# Fitting an antibody to the helical face of a DUF4250 protein

The antibody Fv examined here covers a largely helical surface of a DUF4250 domain-containing protein from Bacteroidales, along with neighboring loops and a strand ending in tryptophan. Exposed hydrophobic side chains lie among polar and charged ones. All structures are computed, so read every effect on binding as a prediction and not a measurement.

Target sequence: MLPEIKGEKYMTVLPEDPMILFSFINTKLRDNYVSLDELCDDMHISKADLVAKLGSVGFEYNPQQNKFW

Starting antibody: VH: QVQLVQSGAEVKKPGSSVKVSCKASGGNKDDIVIHWVRQAPGQGLEWMGIIVISKGIIYYNQRFKGRVTITADESTSTAYMELSSLRSEDTAVYYCAREGDGDYRVFILYVWGQGTLVTVSS VL: DIVMTQTPLSLSVTPGQPASISCRSSQSIPEIAGIKFLHWYLQKPGQSPQLLIYEVSNRASGVPDRFSGSGSGTDFTLKISRVEAEDVGVYYCMQVYQMPPTFGQGTKLEIK

A model of the two together, with the target as the first chain:
Amino acid sequence: MLPEIKGEKYMTVLPEDPMILFSFINTKLRDNYVSLDELCDDMHISKADLVAKLGSVGFEYNPQQNKFW
Amino acid sequence: QVQLVQSGAEVKKPGSSVKVSCKASGGNKDDIVIHWVRQAPGQGLEWMGIIVISKGIIYYNQRFKGRVTITADESTSTAYMELSSLRSEDTAVYYCAREGDGDYRVFILYVWGQGTLVTVSS
Amino acid sequence: DIVMTQTPLSLSVTPGQPASISCRSSQSIPEIAGIKFLHWYLQKPGQSPQLLIYEVSNRASGVPDRFSGSGSGTDFTLKISRVEAEDVGVYYCMQVYQMPPTFGQGTKLEIK
């Protein structure tokens, strides 16, 4: 069950570690979303923060494949 | 079929180093993510680190305090794990394991190598 | 690190009888947007580990339906409805919510 905290939507629901976050986001993109914009809008995630965090370990979003790699 | 084949068993003296290889075959070579896991005799499993071969992105378990170096040769789809300053406590079977071909689910280790026994003794 | 504690560490079961293995984590392991961060592996005698259950309750390919997984938070359970001789081995739970991923100590299943 997801946390019920509502005021901090950018920080409350995602895995903190970038390697685990990478795997988690790619799973959601493959299974549930057609784009990163759709994922971030639906899950209430800052796209800029997500891209920066995954970029810090070397992953970049590829829109043609709809995944970080 | 996706397979992982590891290098053969080794006997090492304390203070030396060992380098274990893990060659991936089958499946998509662009998506290879290799984990290293060891198992001391009669004991459980201990996660050592991960490498994304095509990107060279690596993460280590800090418990090994910089004694582990993970590398890869993308052209041969081969990962390597080197453990330095060996101690008798490093006697273990060392496994490589691969996440699924095209499966990005969090750290599911679908395929395991056969294991490499490293024995550290004087 | 998240510590995974398995109970029992060993069990001996008559063929055809059920078995239950508990895995307890030192911290709550959440489900996030439908993704669950706990897997089970079986290591048969003399073999490498093999994936048994992923994301708490999903059977890996080729795993018989007598295996089932459940749980949430800090408590996870693997059940075998009717143990068979081929089920002998050591069962490990693995959390993948925080780095480093960690395994339970293992539960050895034997046939009486």

Heavy- and light-chain residues carry the prefixes H: and L:, and target residues carry none. Numbering is sequential along each chain.

Initially, CDR-H2 covers Met19, Phe59 and Trp69, CDR-H3 follows the helix from Met19 to Asp31, and CDR-L1 gathers around Phe24. Each trial edits the best design so far, called the template, and is compared with it.

## 1. H:E99I/H:Y104N/H:V106I

The CDR-H3 edits H:E99I/H:Y104N/H:V106I leave predicted binding about the same. H:Asn104 keeps tyrosine's contact with Asn26 but loses Thr27, Lys67 and Trp69, and H:Arg105 loses its salt bridge to Asp31. H:Ile106 exchanges Phe24 for Phe22 and adds a backbone hydrogen bond to Ser23, while H:Ile99 makes no lasting contact. Gains and losses may cancel, and the starting design remains the template.

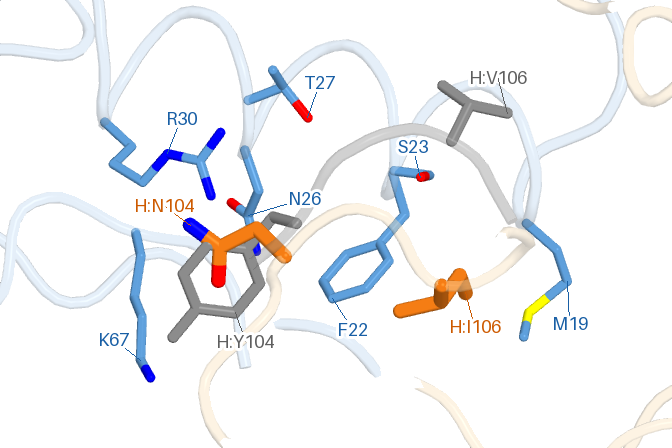
H:Y104N/H:V106I near Phe22, Ser23 and Asn26, with old side chains in gray, new ones in orange and target residues in blue. Throughout, dashed lines are the polar contacts of just the one model drawn; the text goes by what most predictions agree on, which may be fewer bonds.

## 2. H:I50W/H:I57L/L:I32L

H:I50W/H:I57L/L:I32L is strongly disfavored by the calculation. In CDR-H2, the bulky H:Trp50 still meets Met19, but H:Leu57 no longer does. In CDR-L1, L:Leu32 retains Leu14, Pro15 and Phe24 while losing Val13. Leucine branches farther from the backbone than isoleucine, so shape may matter as much as hydrophobicity here, although the tryptophan could also be responsible. All three edits are dropped.

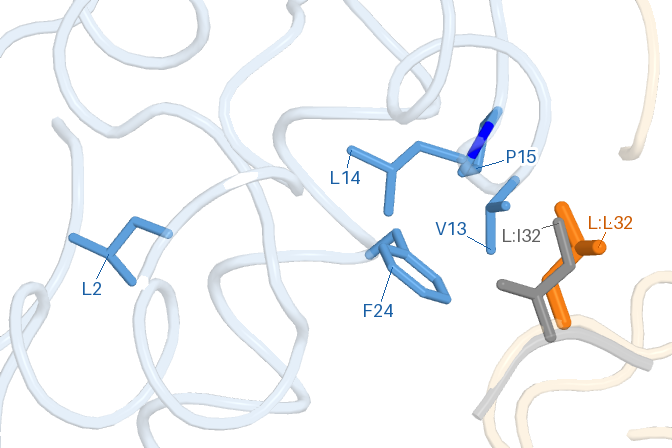
L:I32L beside Val13, Leu14, Pro15 and Phe24.

## 3. L:A33E

With L:A33E, expected affinity is essentially unchanged. Glutamate preserves this CDR-L1 alanine's contacts with Phe24 and Lys28, reaches Met43 and hydrogen-bonds to Thr12. The cost of stripping water from a carboxylate may offset the added contacts, and the template keeps alanine.

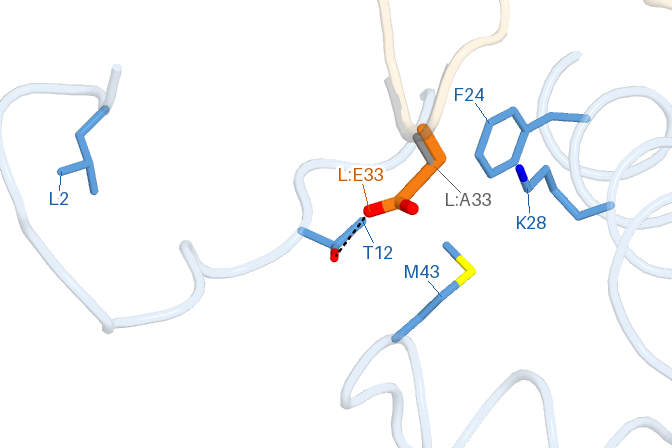
L:A33E with Thr12, Phe24, Lys28 and Met43.

## 4. H:K55E/L:I32F/L:Y97W

The H:K55E/L:I32F/L:Y97W variant is expected to be a much weaker binder and is set aside. In the template, H:Lys55 lies against Trp69 and hydrogen-bonds to its backbone, L:Ile32 nestles between Phe24 and the Val13 loop, and L:Tyr97 of CDR-L3 grazes Ile20. The variant cannot be placed reliably on the target, so its contacts are unknown. Charge reversal beside the target's C-terminus and crowding by phenylalanine are possible causes only.

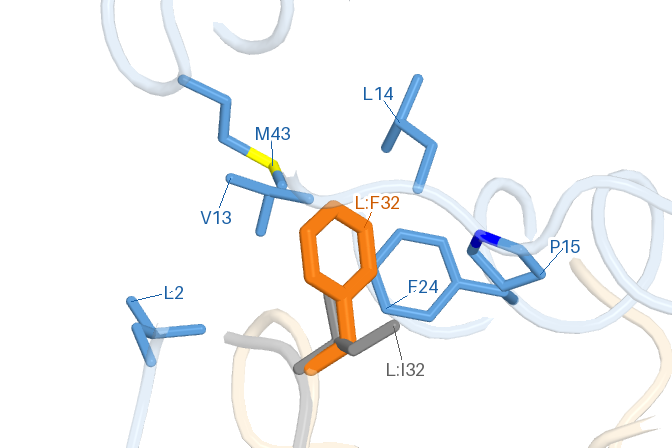
L:I32F, with the variant overlaid on the template's pose, near Val13, Leu14, Pro15 and Phe24.

## 5. L:I32V/L:I35Q/L:Y97R

L:I32V/L:I35Q/L:Y97R is predicted to weaken binding. The shorter L:Val32 holds only Phe24, letting go of Val13, Leu14 and Pro15. Nearby, L:Gln35 keeps Phe24 and Thr27 but loses Lys28. A new hydrogen bond from L:Arg97 to the Val13 backbone apparently cannot make up for the thinner CDR-L1 packing, and the template stands.

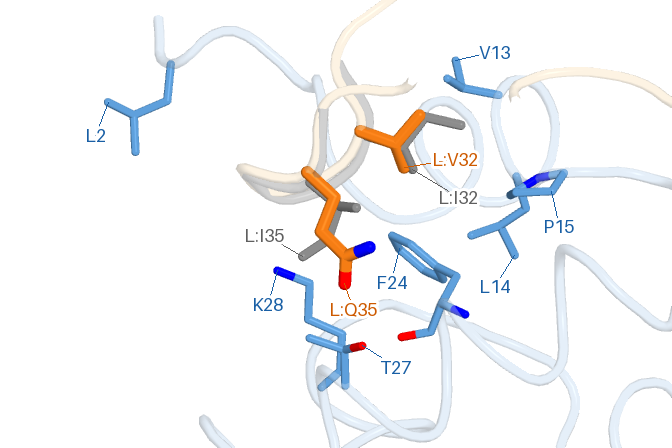
L:I32V/L:I35Q facing Val13, Pro15, Phe24, Thr27 and Lys28.

## 6. L:M99K

The calculation disfavors L:M99K in CDR-L3. Methionine rests against Asp17 and Ile20, whereas lysine keeps only Asp17 and forms no salt bridge with it. H:Ile50 and H:Ile57 also lose Met19. Despite the nearby acid, this position seems better served by a nonpolar side chain that reaches Ile20, so methionine stays.

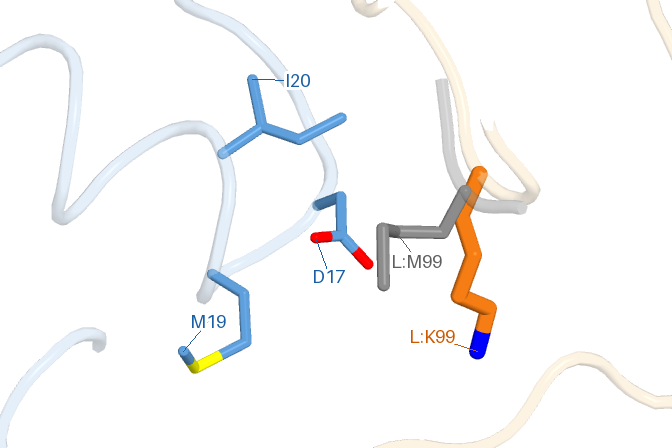
L:M99K next to Asp17, Met19 and Ile20.

## 7. H:Y104W

H:Y104W makes little difference to predicted binding. Tryptophan preserves the contacts with Asn26, Thr27 and Trp69 and adds Phe22, but gives up tyrosine's packing and hydrogen bond with Lys67. The larger ring appears to make an even trade and is not adopted.

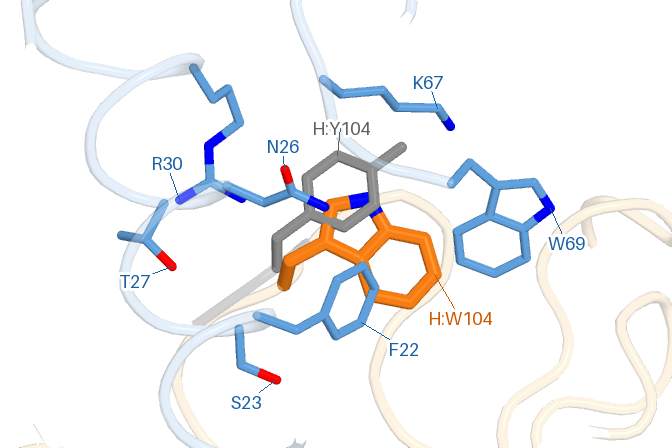
H:Y104W among Phe22, Asn26, Thr27, Lys67 and Trp69.

## 8. H:V33I

H:V33I, in CDR-H1, is predicted to strengthen binding. Valine only just reaches Trp69, while isoleucine settles against both Trp69 and Phe22. The extra carbon probably fills space beside these aromatic rings while preserving valine's branching near the backbone. Although H:Tyr104 loses its own contact with Trp69, the variant becomes the template.

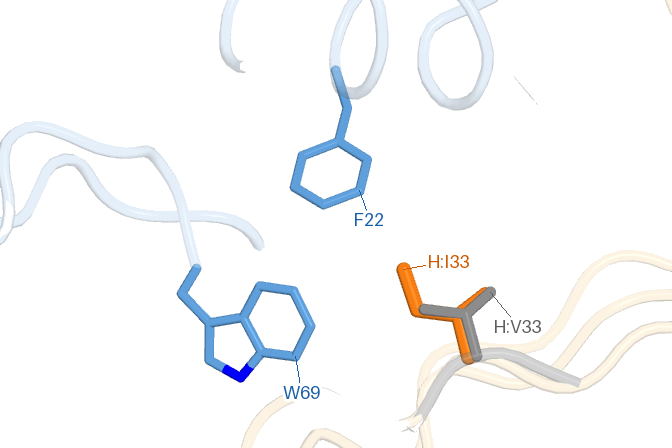
H:V33I beside Phe22 and Trp69.

## 9. H:Y104P

The calculation is indifferent to H:Y104P. In the new template, H:Tyr104 merely brushes Arg30. With proline, the backbone hydrogen-bonds to that arginine, and H:Tyr59 gains a hydrogen bond to Asp17. The aromatic ring thus seems dispensable, but without a clear gain the template keeps it.

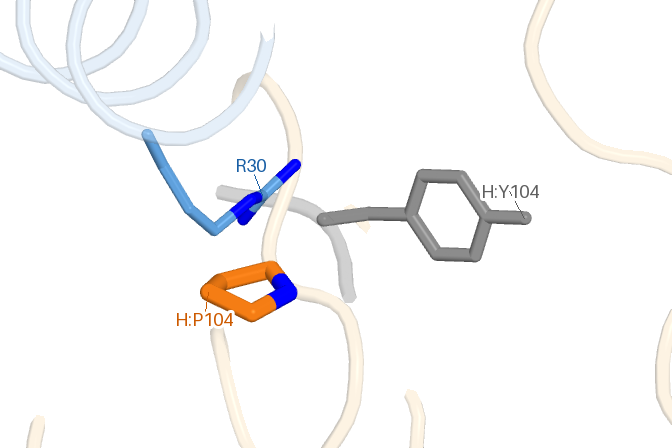
H:Y104P near Arg30.

## 10. H:F107N/L:I35L/L:V96L

Weaker binding is predicted for H:F107N/L:I35L/L:V96L. H:Phe107 in CDR-H3 covers Met19, Ile20 and Ser23, whereas the small, polar asparagine only skims the helix. Both light-chain edits add contact, L:Leu35 with Thr27 and L:Leu96 with Ile20. Losing the phenyl ring is therefore the likeliest cause, though it is not tested alone. None of the edits is kept.

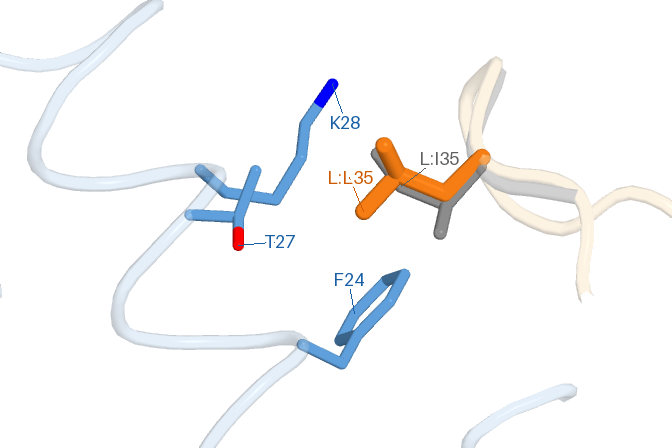
L:I35L alongside Phe24, Thr27 and Lys28.

## 11. H:V106N

H:V106N is expected to give a weaker binder. Valine sits against Ser23 and Phe24. Asparagine loses this packing and offers only a backbone hydrogen bond to Ser23, while H:Ile57 slips off Met19. Since isoleucine is tolerated among the edits of trial 1, the position appears to prefer a nonpolar side chain. Valine remains.

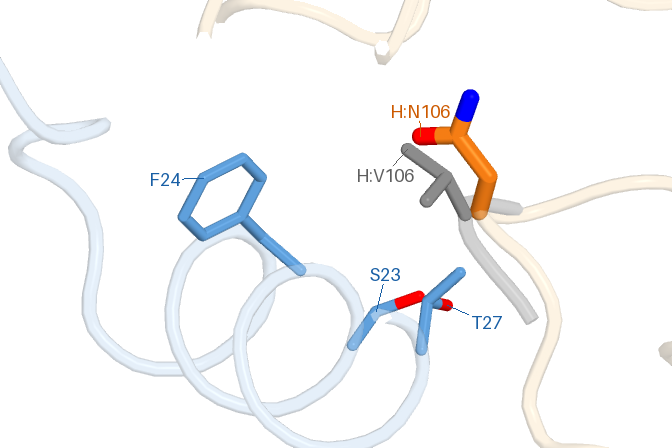
H:V106N with Ser23, Phe24 and Thr27.

## 12. H:D31N/H:Y59Q/H:Y104I

H:D31N/H:Y59Q/H:Y104I is predicted to bind about as well as the template. In CDR-H1, H:Asn31 touches Trp69 just as aspartate does. In CDR-H2, H:Gln59 maintains contact with Met19 and adds a hydrogen bond to Asp17. H:Ile104, like tyrosine, scarcely meets Arg30. The interface changes little, and the edits are not carried forward.

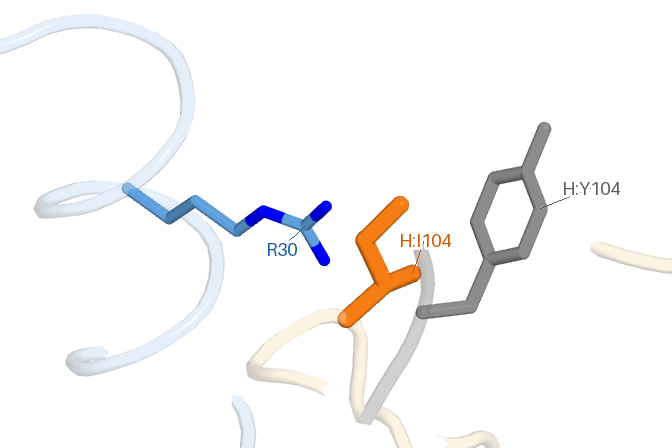
H:Y104I near Arg30.

## 13. H:D103M

H:D103M is neither favored nor disfavored by the calculation. This CDR-H3 aspartate forms a salt bridge with Arg30 in the starting model, but in the current template the contact is marginal, as is methionine's. The charge seems to contribute little, and the template is unchanged.

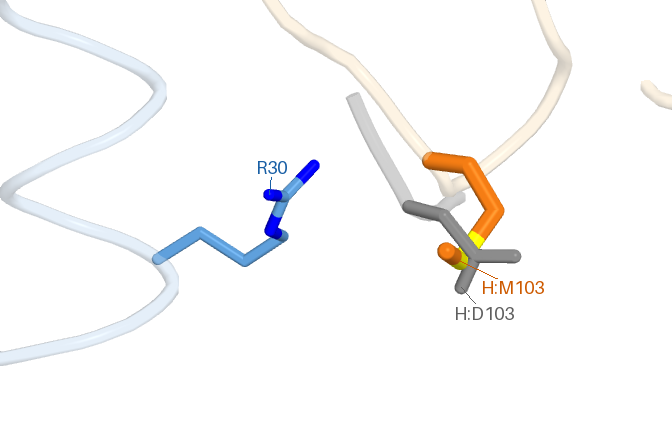
H:D103M beside Arg30.

## 14. H:D103W

At the same position, H:D103W leaves expected binding level. Tryptophan reaches Lys67 and Trp69, well beyond aspartate's glancing contact with Arg30. The contacts do not explain why this added packing brings no benefit. Aspartate is retained.

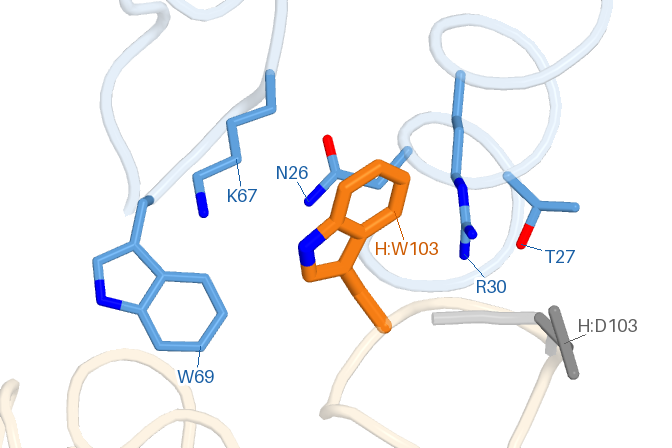
H:D103W, with the template overlaid on the variant's pose, near Arg30, Lys67 and Trp69.

## 15. H:Y59G/H:Y104P/H:I108V

H:Y59G/H:Y104P/H:I108V is favored by the calculation, and all three edits enter the template. H:Gly59 gives up most of tyrosine's contact with Met19, and H:Pro104 makes a backbone hydrogen bond to Arg30. In CDR-H3, neither H:Ile108 nor H:Val108 engages the target consistently. Elsewhere, L:Ala33 shifts from Phe24 to Met43.

These contacts offer no clear explanation. Proline alone is neutral in trial 9, so the gain presumably needs one or both of the other edits, perhaps through a change in how the loops settle.

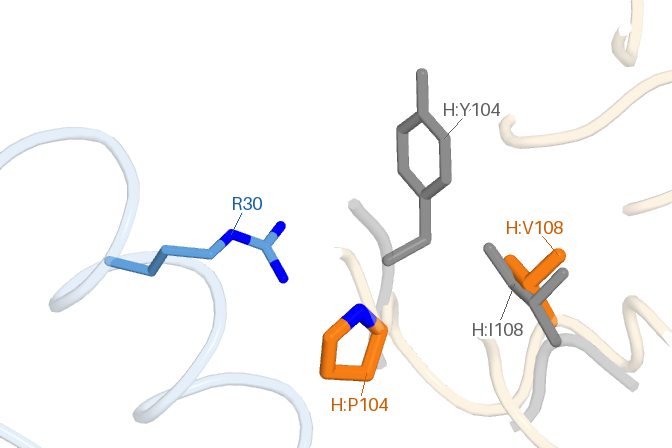
H:Y104P/H:I108V shown with Arg30.

## 16. H:K29S

No appreciable change in binding is predicted for H:K29S. Neither lysine nor serine makes a persistent target contact from this part of CDR-H1, which fits the neutral result. The template keeps lysine.

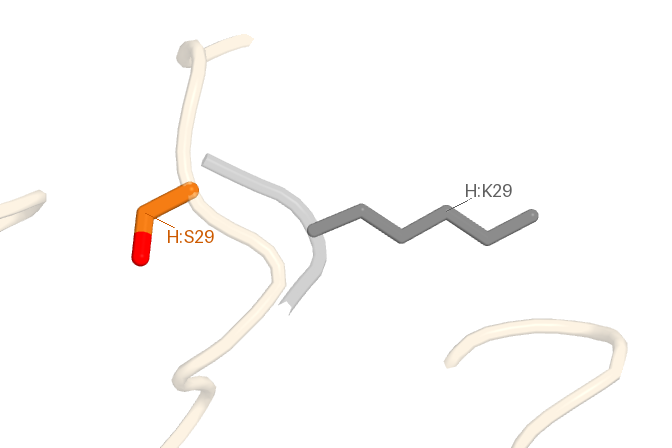
H:K29S, with no target residue close enough to be drawn.

## 17. H:E99P

The H:E99P variant is expected to be a stronger binder and becomes the template. At the base of CDR-H3, glutamate lightly touches Ser23, while proline has no stable target contact. Other residues adjust: H:Pro104 moves its backbone hydrogen bond from Arg30 to Ser23 and meets Asn26, H:Asp31 exchanges Trp69 for a salt bridge with Lys67, and H:Ile33 loses Phe22.

Proline may act by restricting the loop's shape. Isoleucine also removes the charge in trial 1 without a gain, although the accompanying edits blur that comparison.

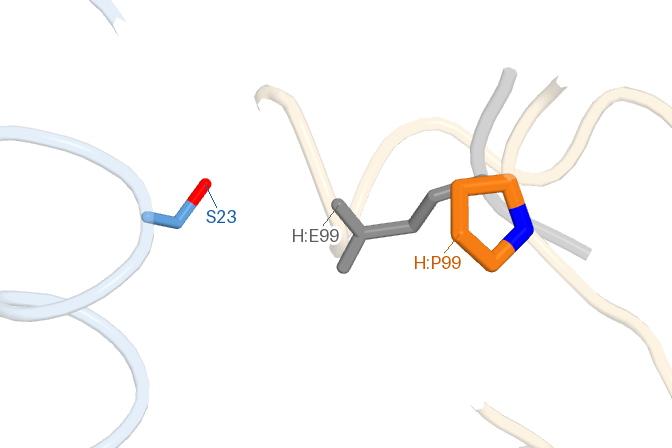
H:E99P near Ser23.

## The resulting design

The best design overall carries H:V33I/H:Y59G/H:E99P/H:Y104P/H:I108V. It is predicted to bind much more strongly than the starting antibody, and its interface is modeled with confidence.

Final sequence: VH: QVQLVQSGAEVKKPGSSVKVSCKASGGNKDDIIIHWVRQAPGQGLEWMGIIVISKGIIGYNQRFKGRVTITADESTSTAYMELSSLRSEDTAVYYCARPGDGDPRVFVLYVWGQGTLVTVSS VL: DIVMTQTPLSLSVTPGQPASISCRSSQSIPEIAGIKFLHWYLQKPGQSPQLLIYEVSNRASGVPDRFSGSGSGTDFTLKISRVEAEDVGVYYCMQVYQMPPTFGQGTKLEIK

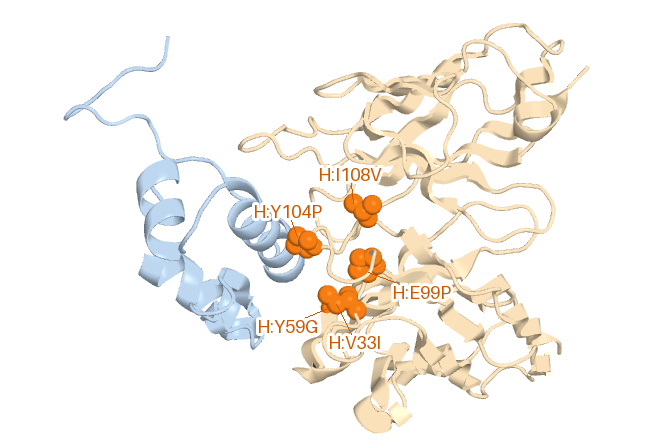
The whole final complex, with the target in pale blue, the binder in pale orange and side chains that differ from the start as orange spheres.

## What this target wants from a binder

The predictions favor closely fitted nonpolar side chains across three neighboring patches. On the helix, H:Phe107 covers Met19 and Ile20, supported by H:Ile50, H:Ile57 and L:Met99, while H:Val106 supplies a compact hydrophobic group beside Phe22 and Ser23. Around Phe24, L:Ile32 reaches the Val13 loop and L:Ile35 extends to Lys28. At Trp69, isoleucine is preferred to valine at H:33, with H:Val52 adding packing and H:Ser54 and H:Lys55 providing hydrogen bonds.

Away from direct contact, the calculation favors proline at H:99, possibly for loop shape. It also favors H:Gly59, H:Pro104 and H:Val108 as a set. Positions H:103 and H:104 accept very different side chains, and extra contacts from H:103 or L:33 bring no predicted gain.

The clearest things to avoid are a polar side chain such as asparagine at H:106 and lysine at L:99, each disfavored alone. Removing the ring of H:Phe107 or reshaping L:Ile32 also looks risky, though that evidence comes only from combined edits. Wherever it is tested at these central positions, giving up hydrophobic packing goes with weaker predicted binding, even when new hydrogen bonds appear.